Q: The starting design is a nanobody against the Fe-S cluster assembly protein HesB from Acidimicrobiales.

Target: MLTLTPAAAAHIASARERSGIPEEAHLRVAPATEQGPGQIGLGFVDEPFDGDHVGDAHGVSFCVAAEIAPELDSAQLDLAEDGASMVLVPAG

Nanobody: QLQLVESGGGLVQAGGSMRLSCAASRNIGYYEVGWHRQAPGKQRELVAKISVDITNYADSVKGRFTISRDNTKNTVYLQMNSLKVEDTAVYYCAAGLFQKPPYYWGQGTQVTVSS

Structure prediction before any mutation:
Amino acid sequence: MLTLTPAAAAHIASARERSGIPEEAHLRVAPATEQGPGQIGLGFVDEPFDGDHVGDAHGVSFCVAAEIAPELDSAQLDLAEDGASMVLVPAG
Amino acid sequence: QLQLVESGGGLVQAGGSMRLSCAASRNIGYYEVGWHRQAPGKQRELVAKISVDITNYADSVKGRFTISRDNTKNTVYLQMNSLKVEDTAVYYCAAGLFQKPPYYWGQGTQVTVSS
Repeated sequence: MLTLTPAAAAHIASARERSGIPEEAHLRVAPATEQGPGQIGLGFVDEPFDGDHVGDAHGVSFCVAAEIAPELDSAQLDLAEDGASMVLVPAG
Repeated sequence: QLQLVESGGGLVQAGGSMRLSCAASRNIGYYEVGWHRQAPGKQRELVAKISVDITNYADSVKGRFTISRDNTKNTVYLQMNSLKVEDTAVYYCAAGLFQKPPYYWGQGTQVTVSS
């Protein structure tokens, strides 16, 4: 299952607060094929989509689209050094 | 129903800077918002996108352009620095709920970079 580093989770929680989004909303991780093959996108959703894999990390609720969840099983989402983008890194 | 109005375009000399604004008709906290551009004879391309306060940029503008959002004003900005003649295009703001059509588009604003 994908997870989040503490830095990524903190960034997402702060973005949620600045956007006026309720704490029960989920970060959704899904394919962003419009950005190119193999690209992933991030967005807030009120509820997971049907079939999403649901998780929680550091108090942040998130969900992963079923079609990419296996590819992310050994990964974690981390805040990049620029503080404004996310990268996938090995979980361990 | 979401309405988007772009502003801030115009004529600028190469090497100069310009800031585009995209004013939304309502709160856009759940929206992903992007700037696209279309140069004469070319297809519309994504320039920059912001979602979850995470930004993505086309390689051609990375390091020169910055997208940002002010949720109190329902406005998204594109700061364009070190402008090149190749940046000449009509710039469009687009926004939508994540993975949920439809996406909404503004009318576009012309940016012309002269040498």

How does it sit?

A: Its structures and binding outcomes are all computed, as none of these nanobodies has been made or measured. Numbering is sequential along each chain.

In CDR1, Tyr30 lies against a target patch including Ile21, Phe44 and Asp46. In CDR2, Val52 nestles among the target's Ile12, Leu27 and Leu42 through Phe44, while Asp53 pairs with target Arg18. In CDR3, Phe98 rests on the target's strands and Gln99 reaches its Pro31.

Q: If we make D53Y, do we lose affinity?

A: Yes, predicted affinity falls. Binder Asp53 forms a salt bridge with target Arg18. Tyrosine gives that up to pack against the target's His11, Ile12, Leu27, Ser85 and Met86, and the pose shifts. The new packing apparently cannot compensate.

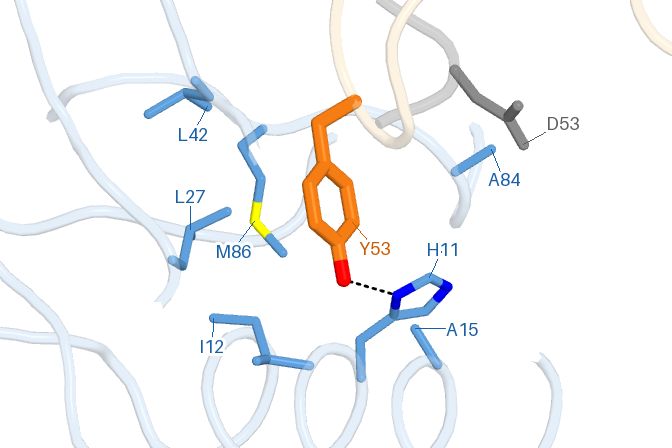
D53Y near target His11, Ile12 and Met86, with the old binder laid onto the new pose (old side chain gray, new orange, target blue). Here and below, any dashes link polar atoms that lie close in one sampled model; only those that persist from model to model count as bonds in the text.

Q: Does Y103S enhance binding to the target?

A: No, it reduces predicted binding. Neither residue at this CDR3 position holds a steady target contact. Elsewhere, binder Val52 loses target Ile12, and binder Asn71 loses its hydrogen bond to target Arg18, suggesting an indirect effect.

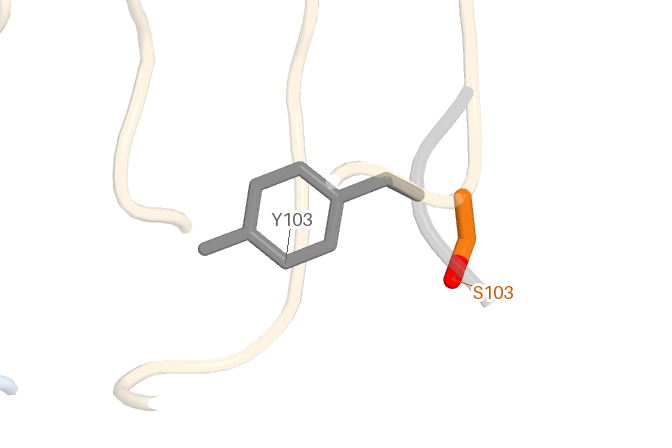
Y103S, with the old binder laid onto the new pose and no target residue close enough to draw.

Q: What's the binding outcome of G29P?

A: A large predicted reduction. Gly29 in CDR1 only grazes the target's Ser19, Ile21 and Phe44, and with proline no reliable binding arrangement emerges. The loop may need glycine's flexibility or small size.

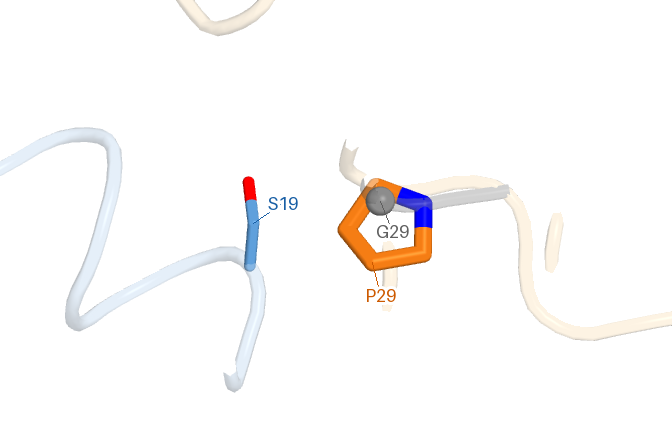
G29P laid onto the earlier pose, beside target Ser19.

Q: Would you label G29Y a gain, a loss or neutral?

A: A large predicted loss. Replacing the lightly contacting glycine again leaves the nanobody without a convincing placement. Since proline and tyrosine both fare badly, space or backbone geometry probably favors glycine.

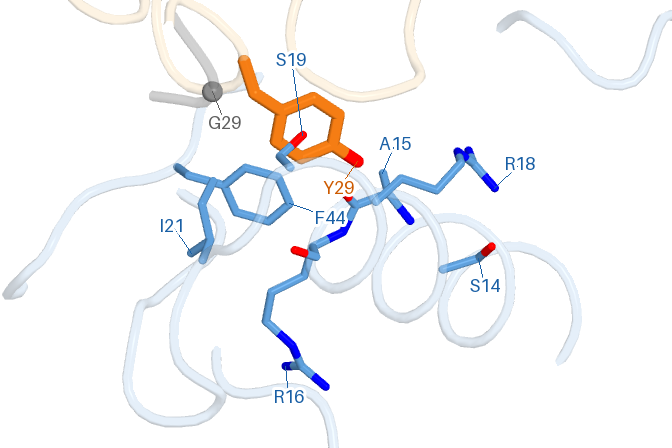
G29Y laid onto the earlier pose, near target Ser19, Ile21 and Phe44.

Q: If we make I54F, does affinity drop?

A: Yes, it is predicted to drop. Ile54 in CDR2 touches the target's His11, Ser85 and Met86. Phenylalanine keeps only Met86 and adds target Leu42, while binder Val52 and Asp53 lose some packing. The ring may be too bulky for its neighbors to stay seated.

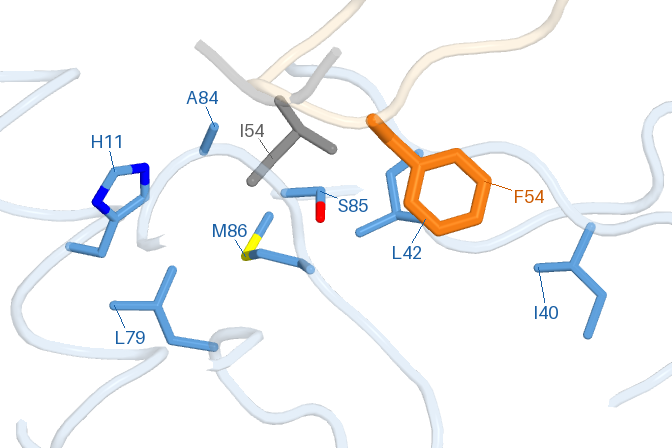
I54F among target His11, Leu42, Ser85 and Met86.

Q: Does Y30S strengthen binding?

A: No, modelled binding weakens. Binder Tyr30 covers the target's Ile21, Pro22, Ala25 and Phe44 through Asp46, hydrogen bonding to Asp46. Serine retains just Ile21. A new hydrogen bond from binder Gly29 to target Ser19 seems too little to offset the missing ring.

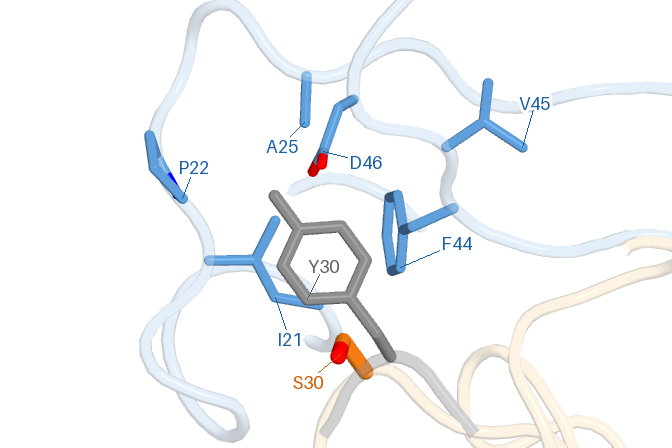
Y30S facing target Ile21, Phe44 and Asp46.

Q: What's the binding outcome of Y31D?

A: A predicted improvement, so this variant becomes the incumbent, the design that further steps build on and are compared with. Neither tyrosine nor aspartate at this CDR1 position touches the target consistently, so the contacts do not explain the gain.

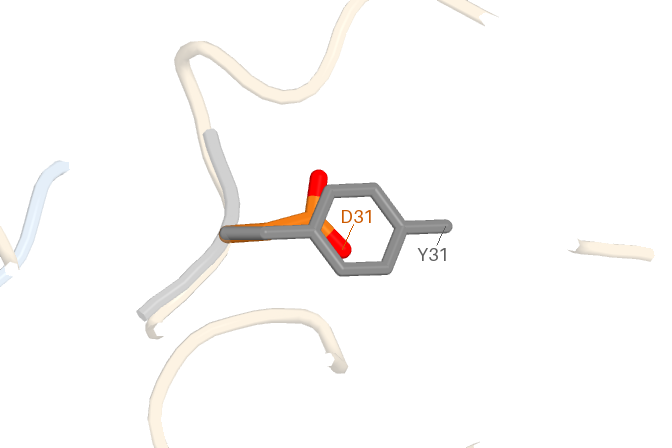
Y31D, with no target residue close enough to draw.

Q: Is Q99N a gain, a loss or neutral?

A: A large predicted loss. In the incumbent, Gln99 hydrogen bonds to the target's Arg28 and Pro31 backbone and leans on its Phe49. Asparagine yields no dependable pose. It has the same amide but is one carbon shorter, so reach probably matters.

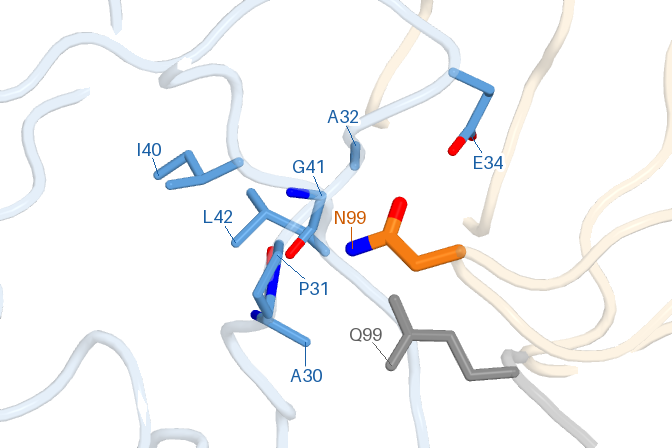
Q99N laid onto the earlier pose, near target Ala30, Pro31 and Ala32.

Q: If we make V52L, do we lose affinity?

A: Yes, predicted affinity falls sharply. Like valine, leucine contacts the target's Ile12, Leu27, Leu42, Gly43 and Phe44, and its backbone bonds to target His11. These unchanged contacts offer no explanation, though the larger side chain may strain a snug pocket.

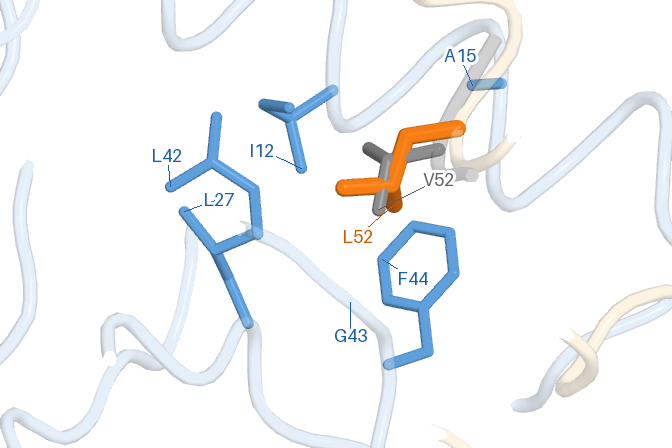
V52L among target Ile12, Leu27 and Phe44.

Q: Does Y30W enhance binding?

A: No, predicted binding is essentially unaltered, and the incumbent keeps Tyr30. Tryptophan covers the same target patch plus Pro22. The hydrogen bond to target Asp46 goes, while binder Lys100 gains a salt bridge to that residue. Taken with the serine result, this suggests that a broad aromatic face matters most.

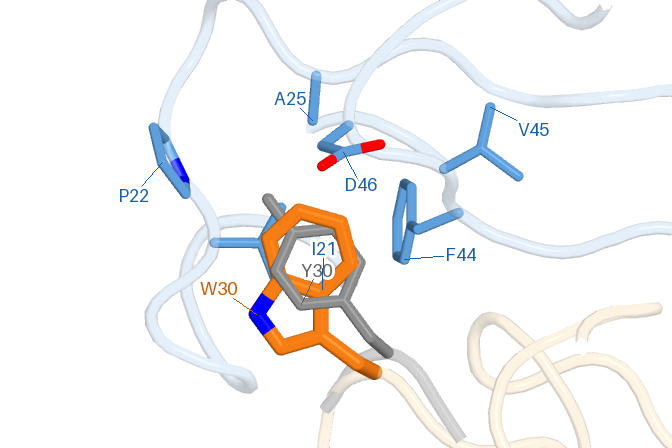
Y30W against target Ile21, Pro22, Phe44 and Asp46.

Q: What does K100G do to binding?

A: It greatly reduces predicted binding. Lys100 in CDR3 rests against target Phe49, and the glycine variant cannot be placed with confidence. Removing the side chain may both cost that packing and loosen the loop.

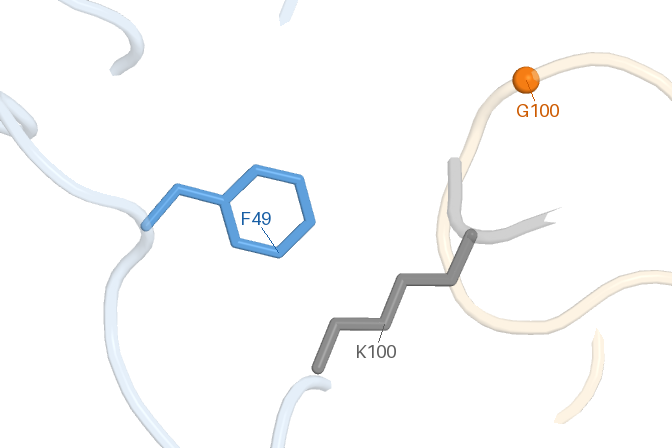
K100G laid onto the earlier pose, beside target Phe49.

Q: How would you label N56L: gain, loss or neutral?

A: A loss, predicted to be large. Asn56 in CDR2 merely brushes target Gln35, yet leucine leaves the pose uncertain. So faint a contact does not account for the result.

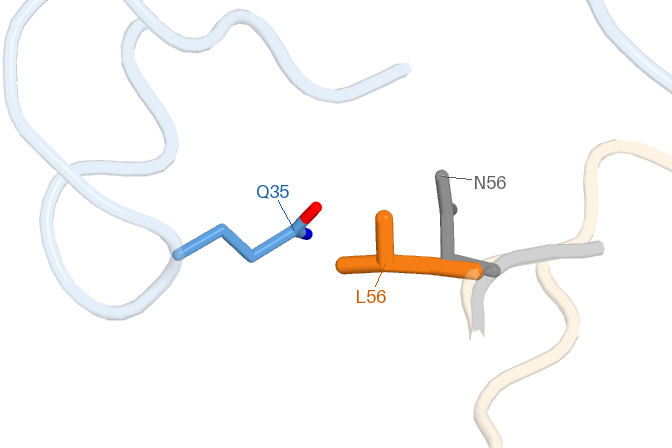
N56L laid onto the earlier pose, beside target Gln35.

Q: Does D53N cost us affinity?

A: Yes, predicted affinity falls steeply. Binder Asp53 touches target Ala15 and pairs with target Arg18, whereas the similarly sized but neutral asparagine gives no reliable pose. Both it and tyrosine remove the negative charge, which points to the salt bridge as important.

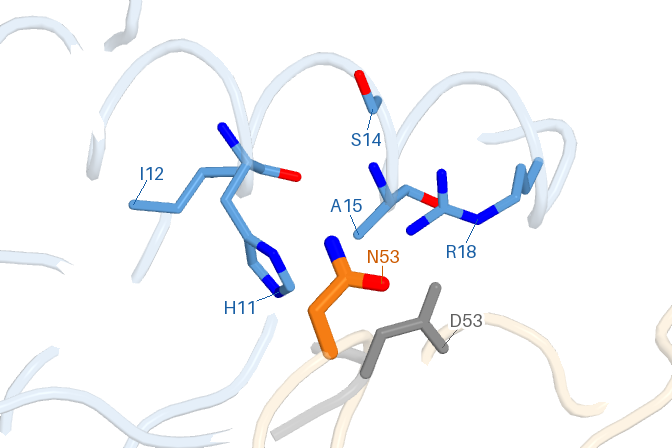
D53N laid onto the earlier pose, near target Ala15 and Arg18.

Q: Does I54L enhance binding?

A: Yes, it enhances predicted binding and joins Y31D in the incumbent. Leucine keeps isoleucine's contacts with the target's His11, Ala84, Ser85 and Met86 and adds its Leu42, which binder Val52 relinquishes. Phenylalanine also reaches Leu42 but sheds other contacts, so leucine's advantage may be a shape that spans the whole patch.

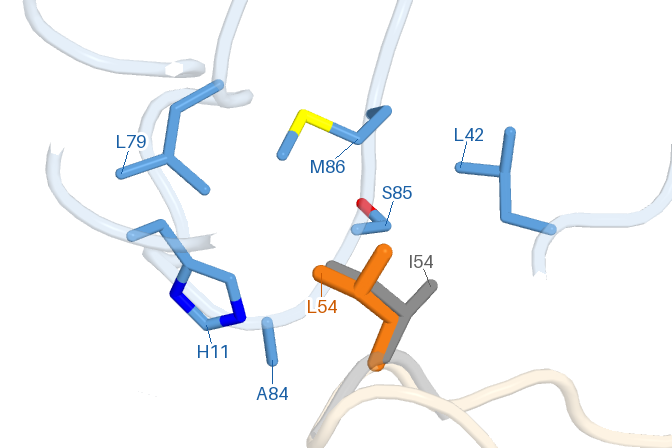
I54L among target His11, Leu42, Ala84 and Met86.

Q: What's the outcome of Q99N on this incumbent?

A: Again a large predicted reduction. Binder Gln99 still engages the target's Arg28, Pro31 and Phe49, and asparagine again gives no trustworthy placement. The need for the longer side chain appears to persist.

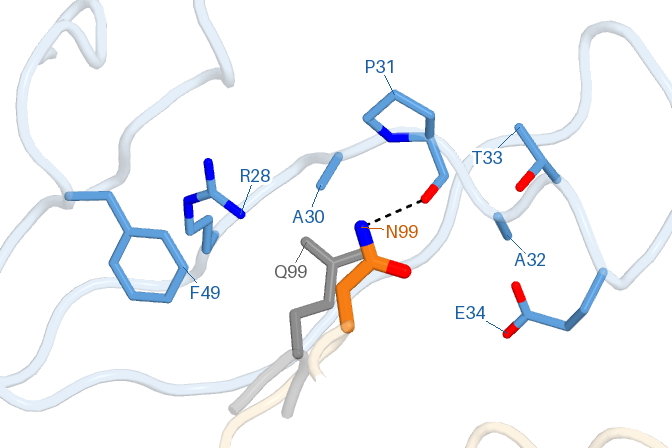
Q99N near target Arg28, Pro31 and Phe49.

Q: Is Y103Q a gain, a loss or neutral?

A: A large predicted loss. Binder Tyr103 skims target Glu34, and glutamine makes no lasting contact. Binder Val52 loses its hydrogen bond to target His11, and binder Leu54 loses the target's His11 and Ala84. Serine here also disturbs CDR2 contacts, so tyrosine may support the binding geometry indirectly.

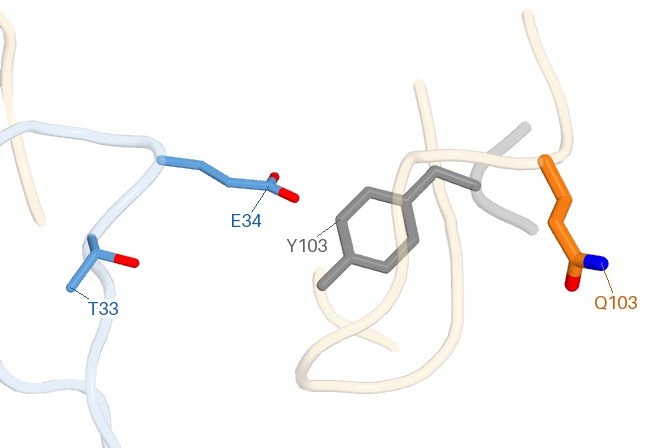
Y103Q near target Thr33 and Glu34.

Q: Which design comes out best overall?

A: The one carrying the replacements Y31D and I54L. It is predicted to bind far better than the start, with a confidently modelled interface.

Its sequence: QLQLVESGGGLVQAGGSMRLSCAASRNIGYDEVGWHRQAPGKQRELVAKISVDLTNYADSVKGRFTISRDNTKNTVYLQMNSLKVEDTAVYYCAAGLFQKPPYYWGQGTQVTVSS

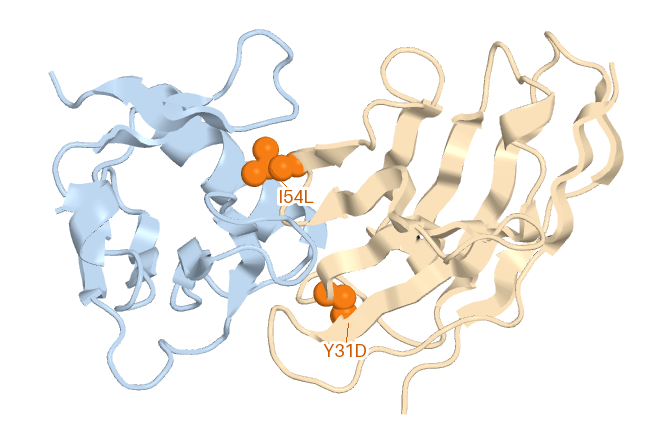
The final complex, with the target pale blue, the binder pale orange and the Y31D and I54L side chains as orange spheres.

Q: What does this target want from a binder?

A: The predictions favor closely fitted hydrophobic side chains: an aromatic at binder position 30 over target Ile21 and Phe44, a compact valine at 52 against target Leu27, and leucine at 54 spanning target His11, Leu42 and Met86. Binder Phe98 on the strands and Thr55, hydrogen bonded to target Ala84, also form part of the interface, though no step probes them.

Around these, they favor a negative charge at binder position 53 for target Arg18, glutamine's reach at 99 for target Arg28 and Pro31, and lysine at 100 against target Phe49. The binder's Gly29, Asp31, Asn56 and Tyr103 are preferred despite little or no direct contact. The predictions argue against enlarging Val52, putting phenylalanine at 54, neutralizing Asp53, or shortening the binder's side chains at 30, 99 and 100.